A binder for this helix-turn-helix transcriptional regulator from Chloroflexota has to solve a problem of mixed chemistry. The site sets greasy leucine and methionine side chains among charged and polar groups, some carried on helices and others on loops. Covering the nonpolar parts releases water, but any polar group buried along with them needs a new partner. The binder here is a nanobody, numbered sequentially along its chain rather than by an antibody scheme. All structures and changes in binding described below are computed, not measured.

Target sequence: MMTDYDDLTLYFKALAHPARLQILDMLRRGEVCVCHIETALRKRQPYVSQQLMLLREAGLVESRKEGLQVYYRLADTRIADILEATCGSLSHSEHKPLKDCPCPVCTAESVSA

Starting nanobody: QVQLQESGGGLVQAGGSLRLSCAASGSVDSIDLMGWYRQAPGKQRELVAVIADELTYYADSVKGRFTISRDNAKNTVYLQMDSLRPEDTAVYYCNAFDDSDDGEEYWGQGTQVTVSS

A model of the two together, with the target as the first chain:
Amino acid sequence: MMTDYDDLTLYFKALAHPARLQILDMLRRGEVCVCHIETALRKRQPYVSQQLMLLREAGLVESRKEGLQVYYRLADTRIADILEATCGSLSHSEHKPLKDCPCPVCTAESVSA
Amino acid sequence: QVQLQESGGGLVQAGGSLRLSCAASGSVDSIDLMGWYRQAPGKQRELVAVIADELTYYADSVKGRFTISRDNAKNTVYLQMDSLRPEDTAVYYCNAFDDSDDGEEYWGQGTQVTVSS
Repeated sequence: MMTDYDDLTLYFKALAHPARLQILDMLRRGEVCVCHIETALRKRQPYVSQQLMLLREAGLVESRKEGLQVYYRLADTRIADILEATCGSLSHSEHKPLKDCPCPVCTAESVSA
Repeated sequence: QVQLQESGGGLVQAGGSLRLSCAASGSVDSIDLMGWYRQAPGKQRELVAVIADELTYYADSVKGRFTISRDNAKNTVYLQMDSLRPEDTAVYYCNAFDDSDDGEEYWGQGTQVTVSS
């Protein structure tokens, strides 16, 4: 099957942005709620939401609702391979709790000492 | 600072078309995202479309009828609105974010679109 280079170009253009790369890199550790993403990027909520909508439309992430929380995960298995090759292997397999994040993981997590 | 100027609103019959324009001036090299919101009377402002380079997003209510596009040489974003319906009646706002650490948000003054049945 011939590679569609126009589709491939659009795929890489979706990756070629600092905020989108940071989101995708974060999601290598598994899904997180949108509030965790907002806190980690330190960007305004509407900005993060628009970046996530662009990534979802490009097929790179998917979302699910659980209760009042919206969670995001990688939807394209190639992203982890690309980021490992360019950014290196993950130093930790789990998300770090964030101090100012109200999500259930960050408020309930106590895995540190 | 970024300044946004909308134009192209007006009165149109259902099934008709309009093209909105949003011209950006000022620190335009810092613009990261641009898009359109709309607010109908008595309702909350809602996202209509977003553009970043060649990437686009559309709200479900307008997908297939509206097209967002950008002319980088003119620093202008367009919203082509086809097959207009009375429920598309709203004030349409151009919106942009810069690439600063805070992600500053900028808005145009709004342009009225009225779709008669």

In the starting complex, the nanobody's Leu33 in CDR1, Val50 in CDR2, Phe97 in CDR3 and framework residues Tyr37 and Leu47 gather around the helical stretch from Pro46 to Leu54 of the target. CDR2 also reaches the target's Leu10, Lys13 and Ala14. Each variant is built on the best design so far and compared with it, and every substitution is in the nanobody.

The first variant combines p.Leu55Ala in CDR2 with p.Glu105Tyr in CDR3, and is predicted to be very harmful. Leu55 lies against the target's Leu10 and Ala14, while Glu105 only grazes its Pro46. Alanine offers much less nonpolar surface, and tyrosine replaces a charge with a bulky ring. No reliable complex emerges, so neither change can be singled out, and the starting design stays.

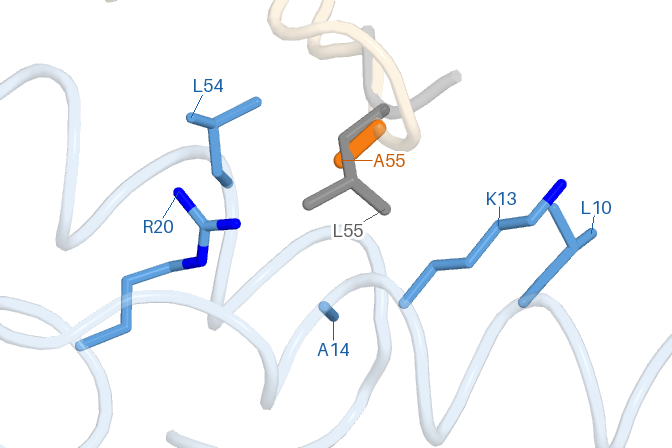
The site of p.Leu55Ala beside the target's Leu10, Lys13 and Ala14, with the old side chain gray, the new one orange and target residues blue. Dashes in these pictures mark polar contacts in a single prediction; the text follows the consensus of the predictions, so the two can differ.

On its own, p.Asp32Tyr in CDR1 is predicted to be helpful. The aspartate hydrogen-bonds to the target's His17 and Tyr47. The tyrosine gives up those bonds but rests against His17 and hydrogen-bonds to the target's Arg20. Elsewhere, the nanobody's Asp99 gains a hydrogen bond to His17, its Leu55 trades the target's Leu10 for Lys13, and its Ser100 loses a backbone bond to the target's Lys43. The benefit may come from this rearrangement as much as from the ring itself. This variant becomes the best design so far.

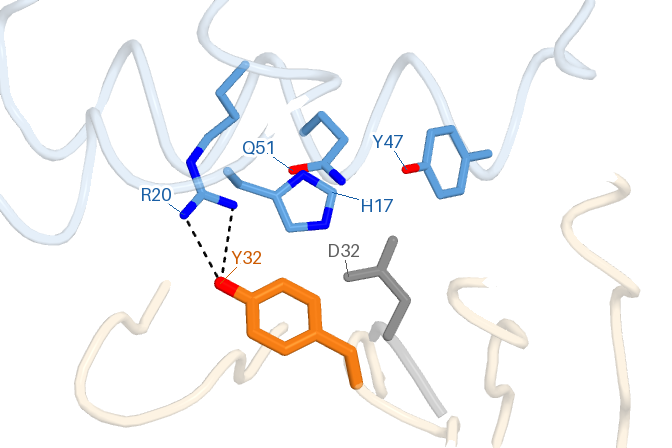
p.Asp32Tyr with the target's His17, Arg20, Tyr47 and Gln51.

The CDR2 substitution p.Thr56Ile is predicted to be harmless, with no real gain. Threonine and isoleucine alike only skim the target's Leu54 and Glu57, so the added nonpolar surface probably has little to cover. The nanobody's Leu33 loses touch with the target's Gln50, at no evident cost. Thr56 is kept.

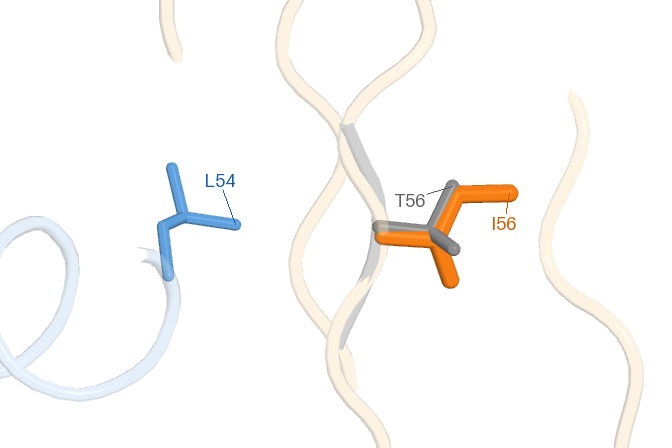
p.Thr56Ile near the target's Leu54.

Together, p.Glu54Tyr and p.Leu55Gln in CDR2 and p.Glu105Gln in CDR3 are predicted to be very harmful. Tyr54 still leans on the target's Lys13 but cannot form the glutamate's salt bridge, and Gln105 likewise loses a salt bridge to the target's Arg44. Gln55, replacing a leucine that lies against the target's Lys13 and Ala14, adds hydrogen bonds to Arg20 and the Lys13 backbone. These, and new bonds from the nanobody's Asp99, apparently cannot repay the lost charge pairs and the thinner packing around the target's Gln50. None of the three is retained.

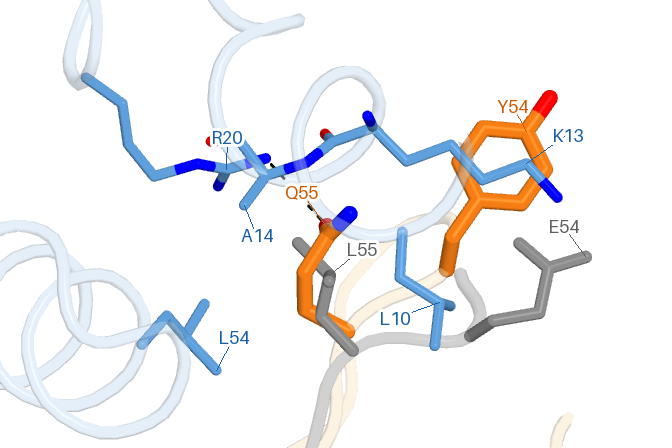
p.Leu55Gln and p.Glu54Tyr with the target's Leu10, Lys13, Ala14, Arg20 and Leu54.

A single change in CDR3, p.Asp99Val, is predicted to be harmful. Asp99 sits against the target's His17 and hydrogen-bonds to it, whereas valine makes no lasting contact. Since nothing else is substituted, this is good evidence that the histidine is best met here by a hydrogen-bonding side chain. Asp99 stays.

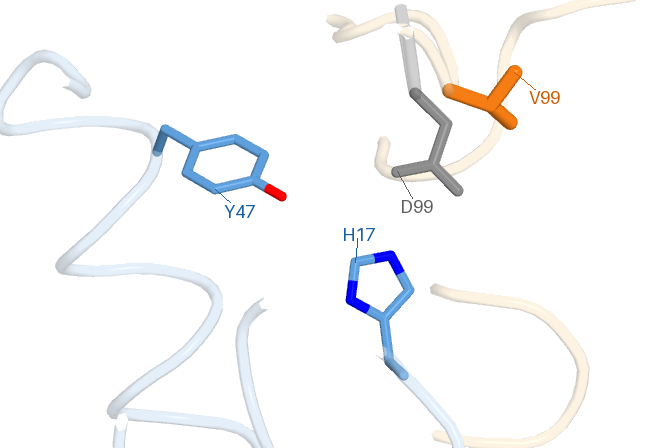
p.Asp99Val with the target's His17 and Tyr47.

Pairing p.Val28Thr in CDR1 with p.Gly103Asp in CDR3 is predicted to make no appreciable difference. Position 28 does not engage the target with either side chain. Gly103 brushes the target's Lys43, but the aspartate finds no stable partner in this model. The pair is not carried forward.

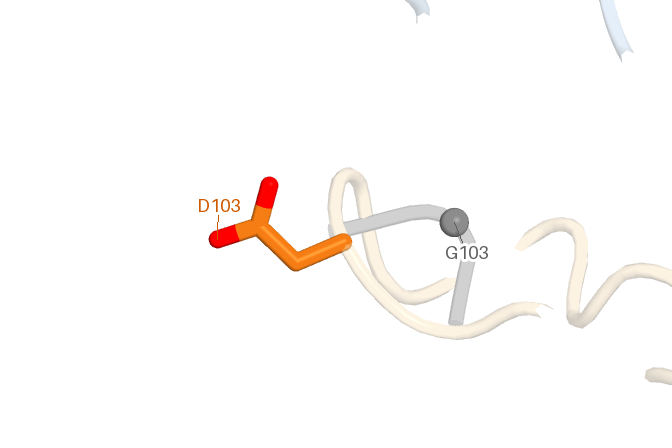
p.Gly103Asp, with the old binder laid onto the new pose and no target residue close enough to be drawn.

The next variant carries p.Tyr32Val in CDR1 with p.Asp101Arg and p.Glu105Phe in CDR3, a set predicted to be severely harmful. Beforehand, Tyr32 meets the target's His17 and Arg20, Asp101 makes a backbone hydrogen bond with its Lys43, and Glu105 pairs with its Arg44. Afterwards, no trustworthy binding arrangement is found. Removing two acids and adding an arginine opposite a basic loop is a plausible cause, though the effects cannot be separated. The best design so far is unchanged.

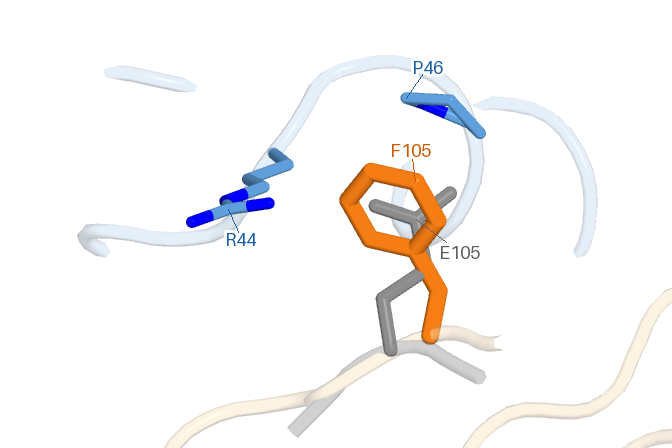
p.Glu105Phe with the target's Arg44 and Pro46.

When p.Tyr58Leu in CDR2 accompanies p.Gly103Asp, the result is predicted to be helpful. Neither tyrosine nor leucine at 58 holds a contact with the target, and Asp103 only brushes the target's Arg42 and Lys43, little more than the glycine does. The contacts do not explain the gain. An acid suits that basic loop in principle, but the same aspartate brought no gain alongside p.Val28Thr, so position 58 or the combination may matter. Both substitutions enter the best design so far.

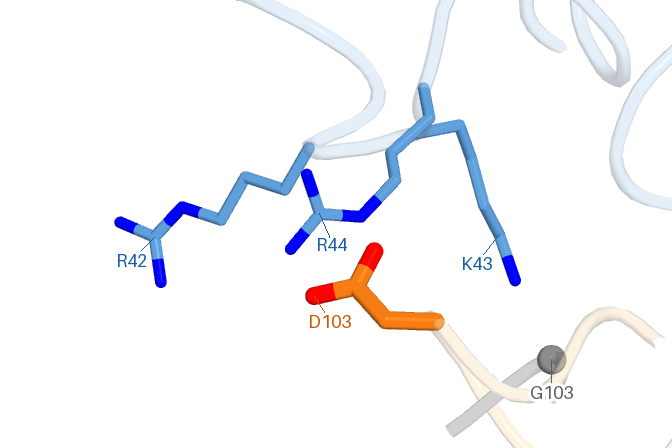
p.Gly103Asp near the target's Arg42, Lys43 and Arg44, with the old binder laid onto the new pose.

In CDR1, p.Asp29Ser together with p.Tyr32Asp is predicted to be harmless. Position 29 is out of contact before and after. The restored Asp32 gives up the tyrosine's interactions with the target's His17 and Arg20 and forms none of its own. That this costs so little suggests the ring is dispensable in the present background, unless Ser29 compensates. Asp29 and Tyr32 remain.

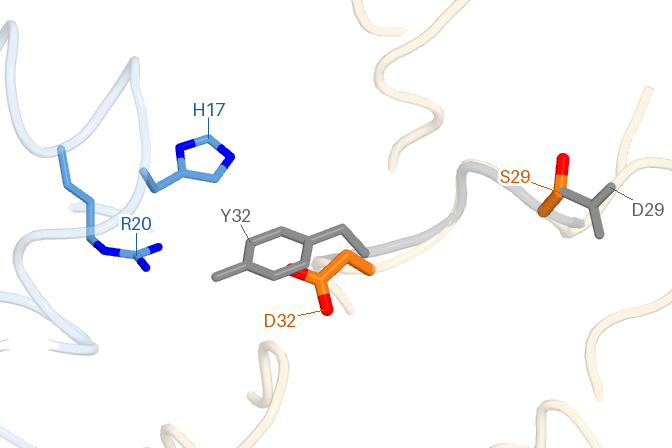
p.Tyr32Asp and p.Asp29Ser with the target's His17 and Arg20.

Three substitutions, p.Ser30Gly in CDR1 and p.Asp99Glu and p.Glu104Ala in CDR3, are jointly predicted to be helpful. Positions 30 and 104 stay clear of the target. Glu99 keeps the aspartate's hydrogen bond to the target's His17 and now also lies against that residue, while the nanobody's Asp103 gains a hydrogen bond to the target's Tyr47. The longer acid may let CDR3 settle more comfortably, although the other two changes could also alter loop shape. All three pass into the new best design so far.

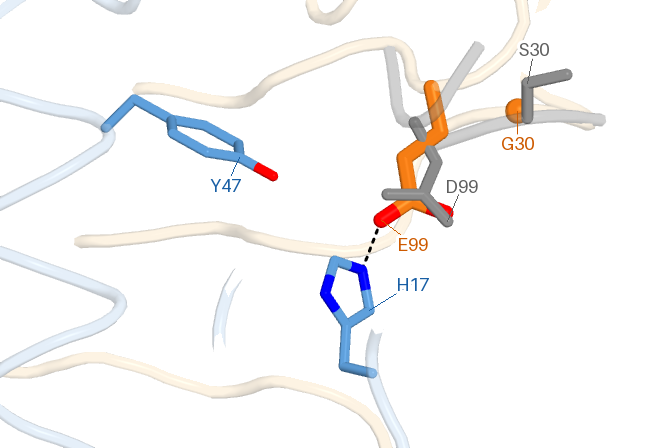
p.Asp99Glu and p.Ser30Gly with the target's His17 and Tyr47.

A neutral outcome is predicted for p.Val28Thr, p.Tyr32Asn and p.Ala104Glu in combination. Positions 28 and 104 remain away from the target, and Asn32 lets go of the target's His17 and Arg20. Once more the tyrosine's contacts seem to carry little weight, and restoring Glu104 has no visible cost in this company. The variant is set aside.

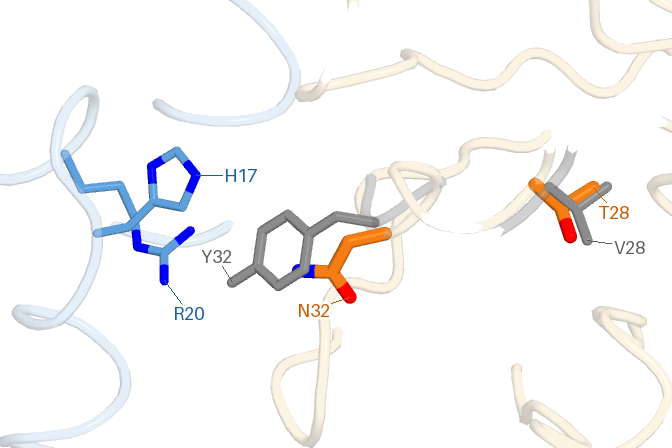
p.Tyr32Asn and p.Val28Thr with the target's His17 and Arg20.

Introducing p.Gly35Tyr in CDR1 and p.Glu54Trp in CDR2 is predicted to be very harmful. Gly35 lies just within reach of the target's Gln50, and Glu54 forms the salt bridge to its Lys13. With both rings present, the model cannot place the nanobody with any certainty. Crowding at 35 and the missing charge at 54 are both reasonable explanations, and neither substitution is kept.

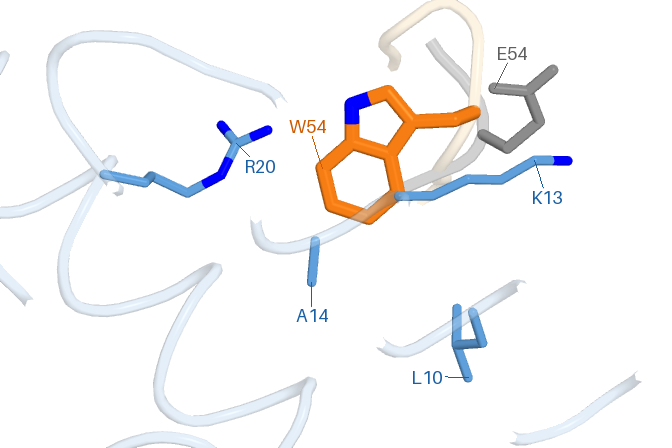
p.Glu54Trp with the target's Leu10, Lys13, Ala14 and Arg20.

The combination of p.Tyr32Leu and p.Leu33Ile in CDR1 with p.Tyr57Asp in CDR2 is predicted to be harmful. Leu32 loses the tyrosine's contacts. Leu33 spans the target's Tyr47, Gln50 and Gln51, but isoleucine, which branches closer to the backbone, reaches only Gln50. Asp57 stays against the target's Met53, as the tyrosine does, and gains a salt bridge to its Arg56, yet also comes close to its negatively charged Glu57. Reduced packing and like-charge repulsion may outweigh the new pair. The best design so far stands.

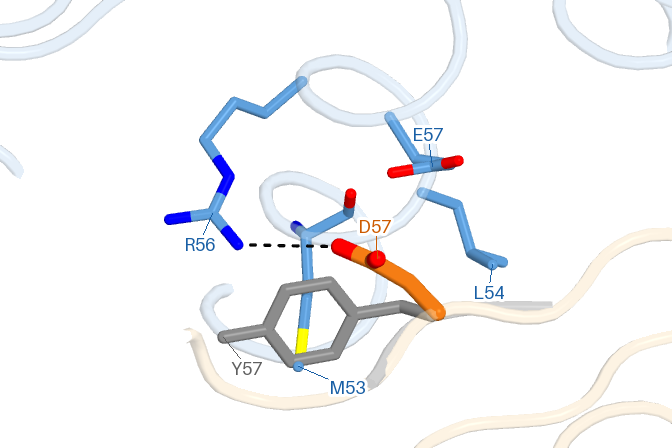
p.Tyr57Asp with the target's Met53, Leu54, Arg56 and Glu57.

Tested alone, p.Tyr32Asn is predicted to be harmless. The contacts with the target's His17 and Arg20 disappear, and no second substitution is there to mask a loss. Tyrosine helped when first introduced but is evidently not needed now, perhaps because the later CDR3 holds this side of the site well enough. With no gain from the exchange, Tyr32 stays.

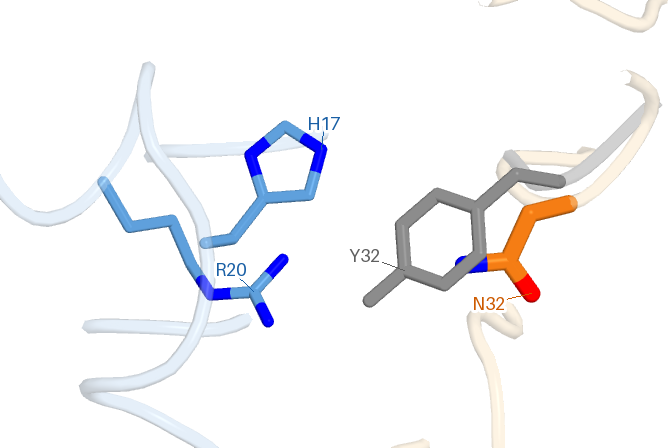
p.Tyr32Asn with the target's His17 and Arg20.

For p.Gly35Lys, the predicted effect is very harmful. Like the glycine, the lysine makes only glancing contact with the target's Gln50, but the whole nanobody shifts. Its Tyr32 leaves the target's His17 and Arg20 for Tyr47, and its Leu33 comes off Tyr47. There seems to be no room for a long, charged side chain here, and Gly35 is retained.

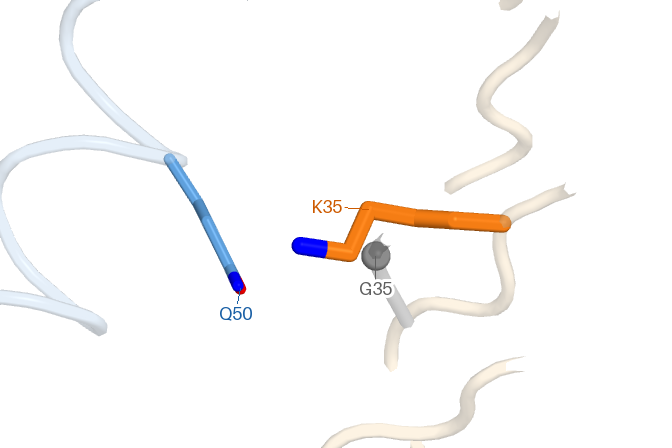
p.Gly35Lys beside the target's Gln50.

A variant with p.Tyr32Phe, p.Tyr57Arg and p.Asp103Tyr, one in each CDR, is predicted to be strongly harmful. Phe32 does not maintain the tyrosine's contacts, and Arg57 lies along the target's Met53 and Glu57 without forming a salt bridge. Tyr103 still covers the target's Lys43 and Tyr47, but loses the aspartate's salt bridge to the first and hydrogen bond to the second. The nanobody's Asp102 also parts from Lys43. Given the tolerance seen at 32, the changes at 57 and 103 are the likelier causes. All three are dropped.

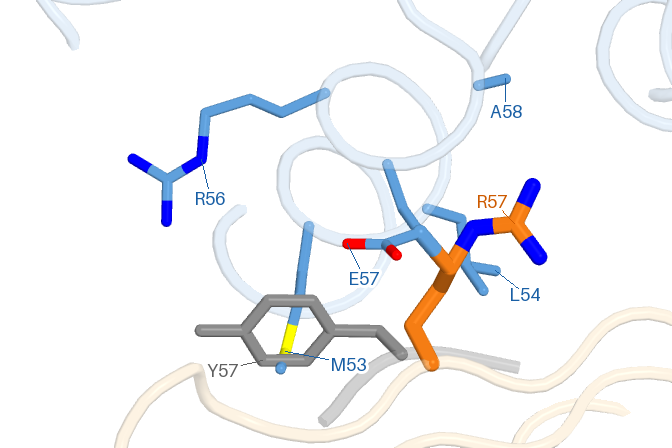
p.Tyr57Arg with the target's Met53, Leu54, Arg56 and Glu57.

The single substitution p.Gly35Arg is predicted to be very harmful. Arginine gains no firmer hold on the target's Gln50 than glycine has, and the binding arrangement moves. The nanobody's Tyr37 loses its hydrogen bond to Gln50, and its Leu33 separates from the target's Tyr47 and Gln51. As with lysine, bulk or positive charge at 35 appears to disturb the neighbours that do the binding. The glycine stays.

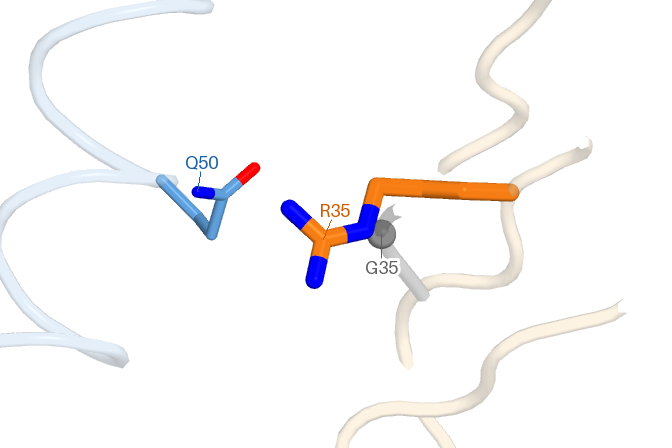
p.Gly35Arg beside the target's Gln50.

Combining p.Glu54Arg with p.Glu99Asp is predicted to be harmful. Arg54 puts a positive charge where the glutamate pairs with the target's Lys13, and only skirts Lys13 and Leu10. Asp99 preserves the contacts with the target's His17, but the nanobody's Asp103 loses its hold on the target's Tyr47. The broken salt bridge is an obvious suspect, and the shorter acid at 99 may contribute. Both glutamates are kept.

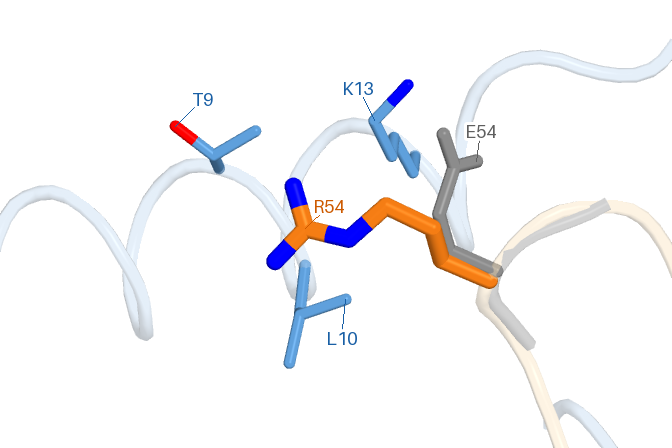
p.Glu54Arg with the target's Thr9, Leu10 and Lys13.

With p.Leu33Ile, p.Leu55Met and p.Asp102Ala, the change is predicted to be very harmful. Ile33 keeps the target's Tyr47 and Gln50 but misses Gln51. Met55 extends the leucine's reach from the target's Lys13 and Ala14 to its Arg20 and Leu54. Ala102 cannot form the aspartate's salt bridge to the target's Lys43, and the nanobody's Asp103 loses both its bridge to Lys43 and its contacts with Tyr47. Wider contact at 55 apparently does not offset the loosening of CDR3, though no one substitution is isolated. The variant is not adopted.

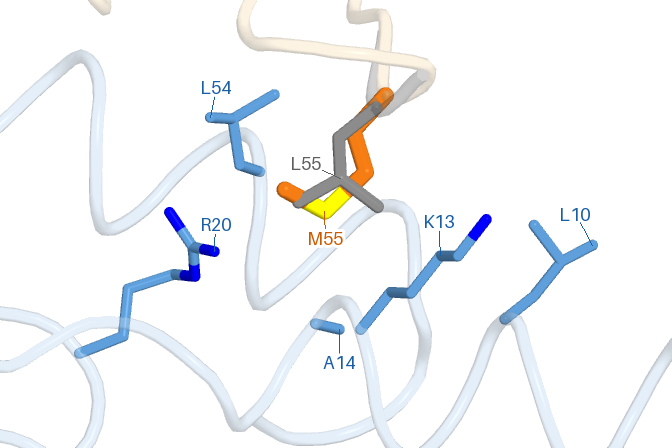
p.Leu55Met with the target's Leu10, Lys13, Ala14, Arg20 and Leu54.

The best design overall carries p.Ser30Gly, p.Asp32Tyr, p.Tyr58Leu, p.Asp99Glu, p.Gly103Asp and p.Glu104Ala. It is predicted to bind far better than the starting nanobody, and its interface is modelled with confidence.

Final nanobody: QVQLQESGGGLVQAGGSLRLSCAASGSVDGIYLMGWYRQAPGKQRELVAVIADELTYLADSVKGRFTISRDNAKNTVYLQMDSLRPEDTAVYYCNAFDESDDDAEYWGQGTQVTVSS

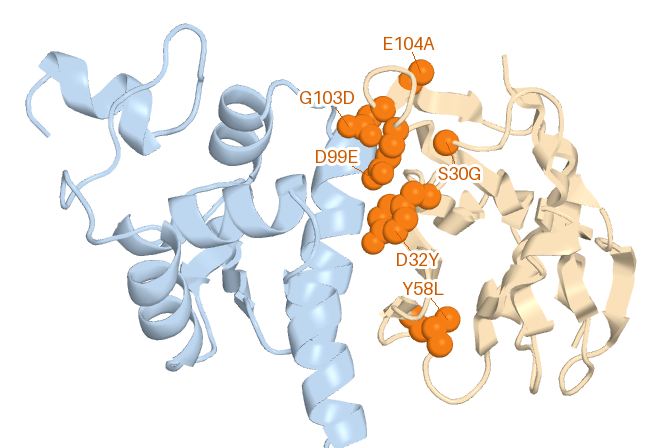
The whole final complex, with the target pale blue, the binder pale orange and the side chains that differ from the start as orange spheres.

The predictions favor a close-fitting, largely nonpolar center with acids around it. In the center, the nanobody's Leu33, Leu47, Val50, Tyr57, Phe97 and Trp107 cover the target from Pro46 to Leu54, while its Tyr37 and Asn95 hydrogen-bond to the target's Gln50. Nearby, its Leu55 lies on the target's Lys13 and Ala14. Many of these positions are untested, and the others change only in combination. Among the nanobody's acids, Glu54 meets the target's Lys13, Asp102 and Asp103 its Lys43, Glu105 its Arg44, and Glu99 its His17. The nanobody's Lys63 supplies the opposite charge for the target's Glu57.

The clearest preferences, resting on single substitutions, are for glycine over a long basic side chain at nanobody position 35 and for a hydrogen-bonding acid over valine at 99. Tyrosine suits position 32, but asparagine does about as well in the final background, and position 56 accepts threonine or isoleucine. The predictions argue against crowding the target's Gln50 and, on the evidence of combined substitutions, against replacing Leu33, Leu55 or Tyr57 or giving up the acids that face the target's lysines and Arg44, even when new contacts appear in exchange.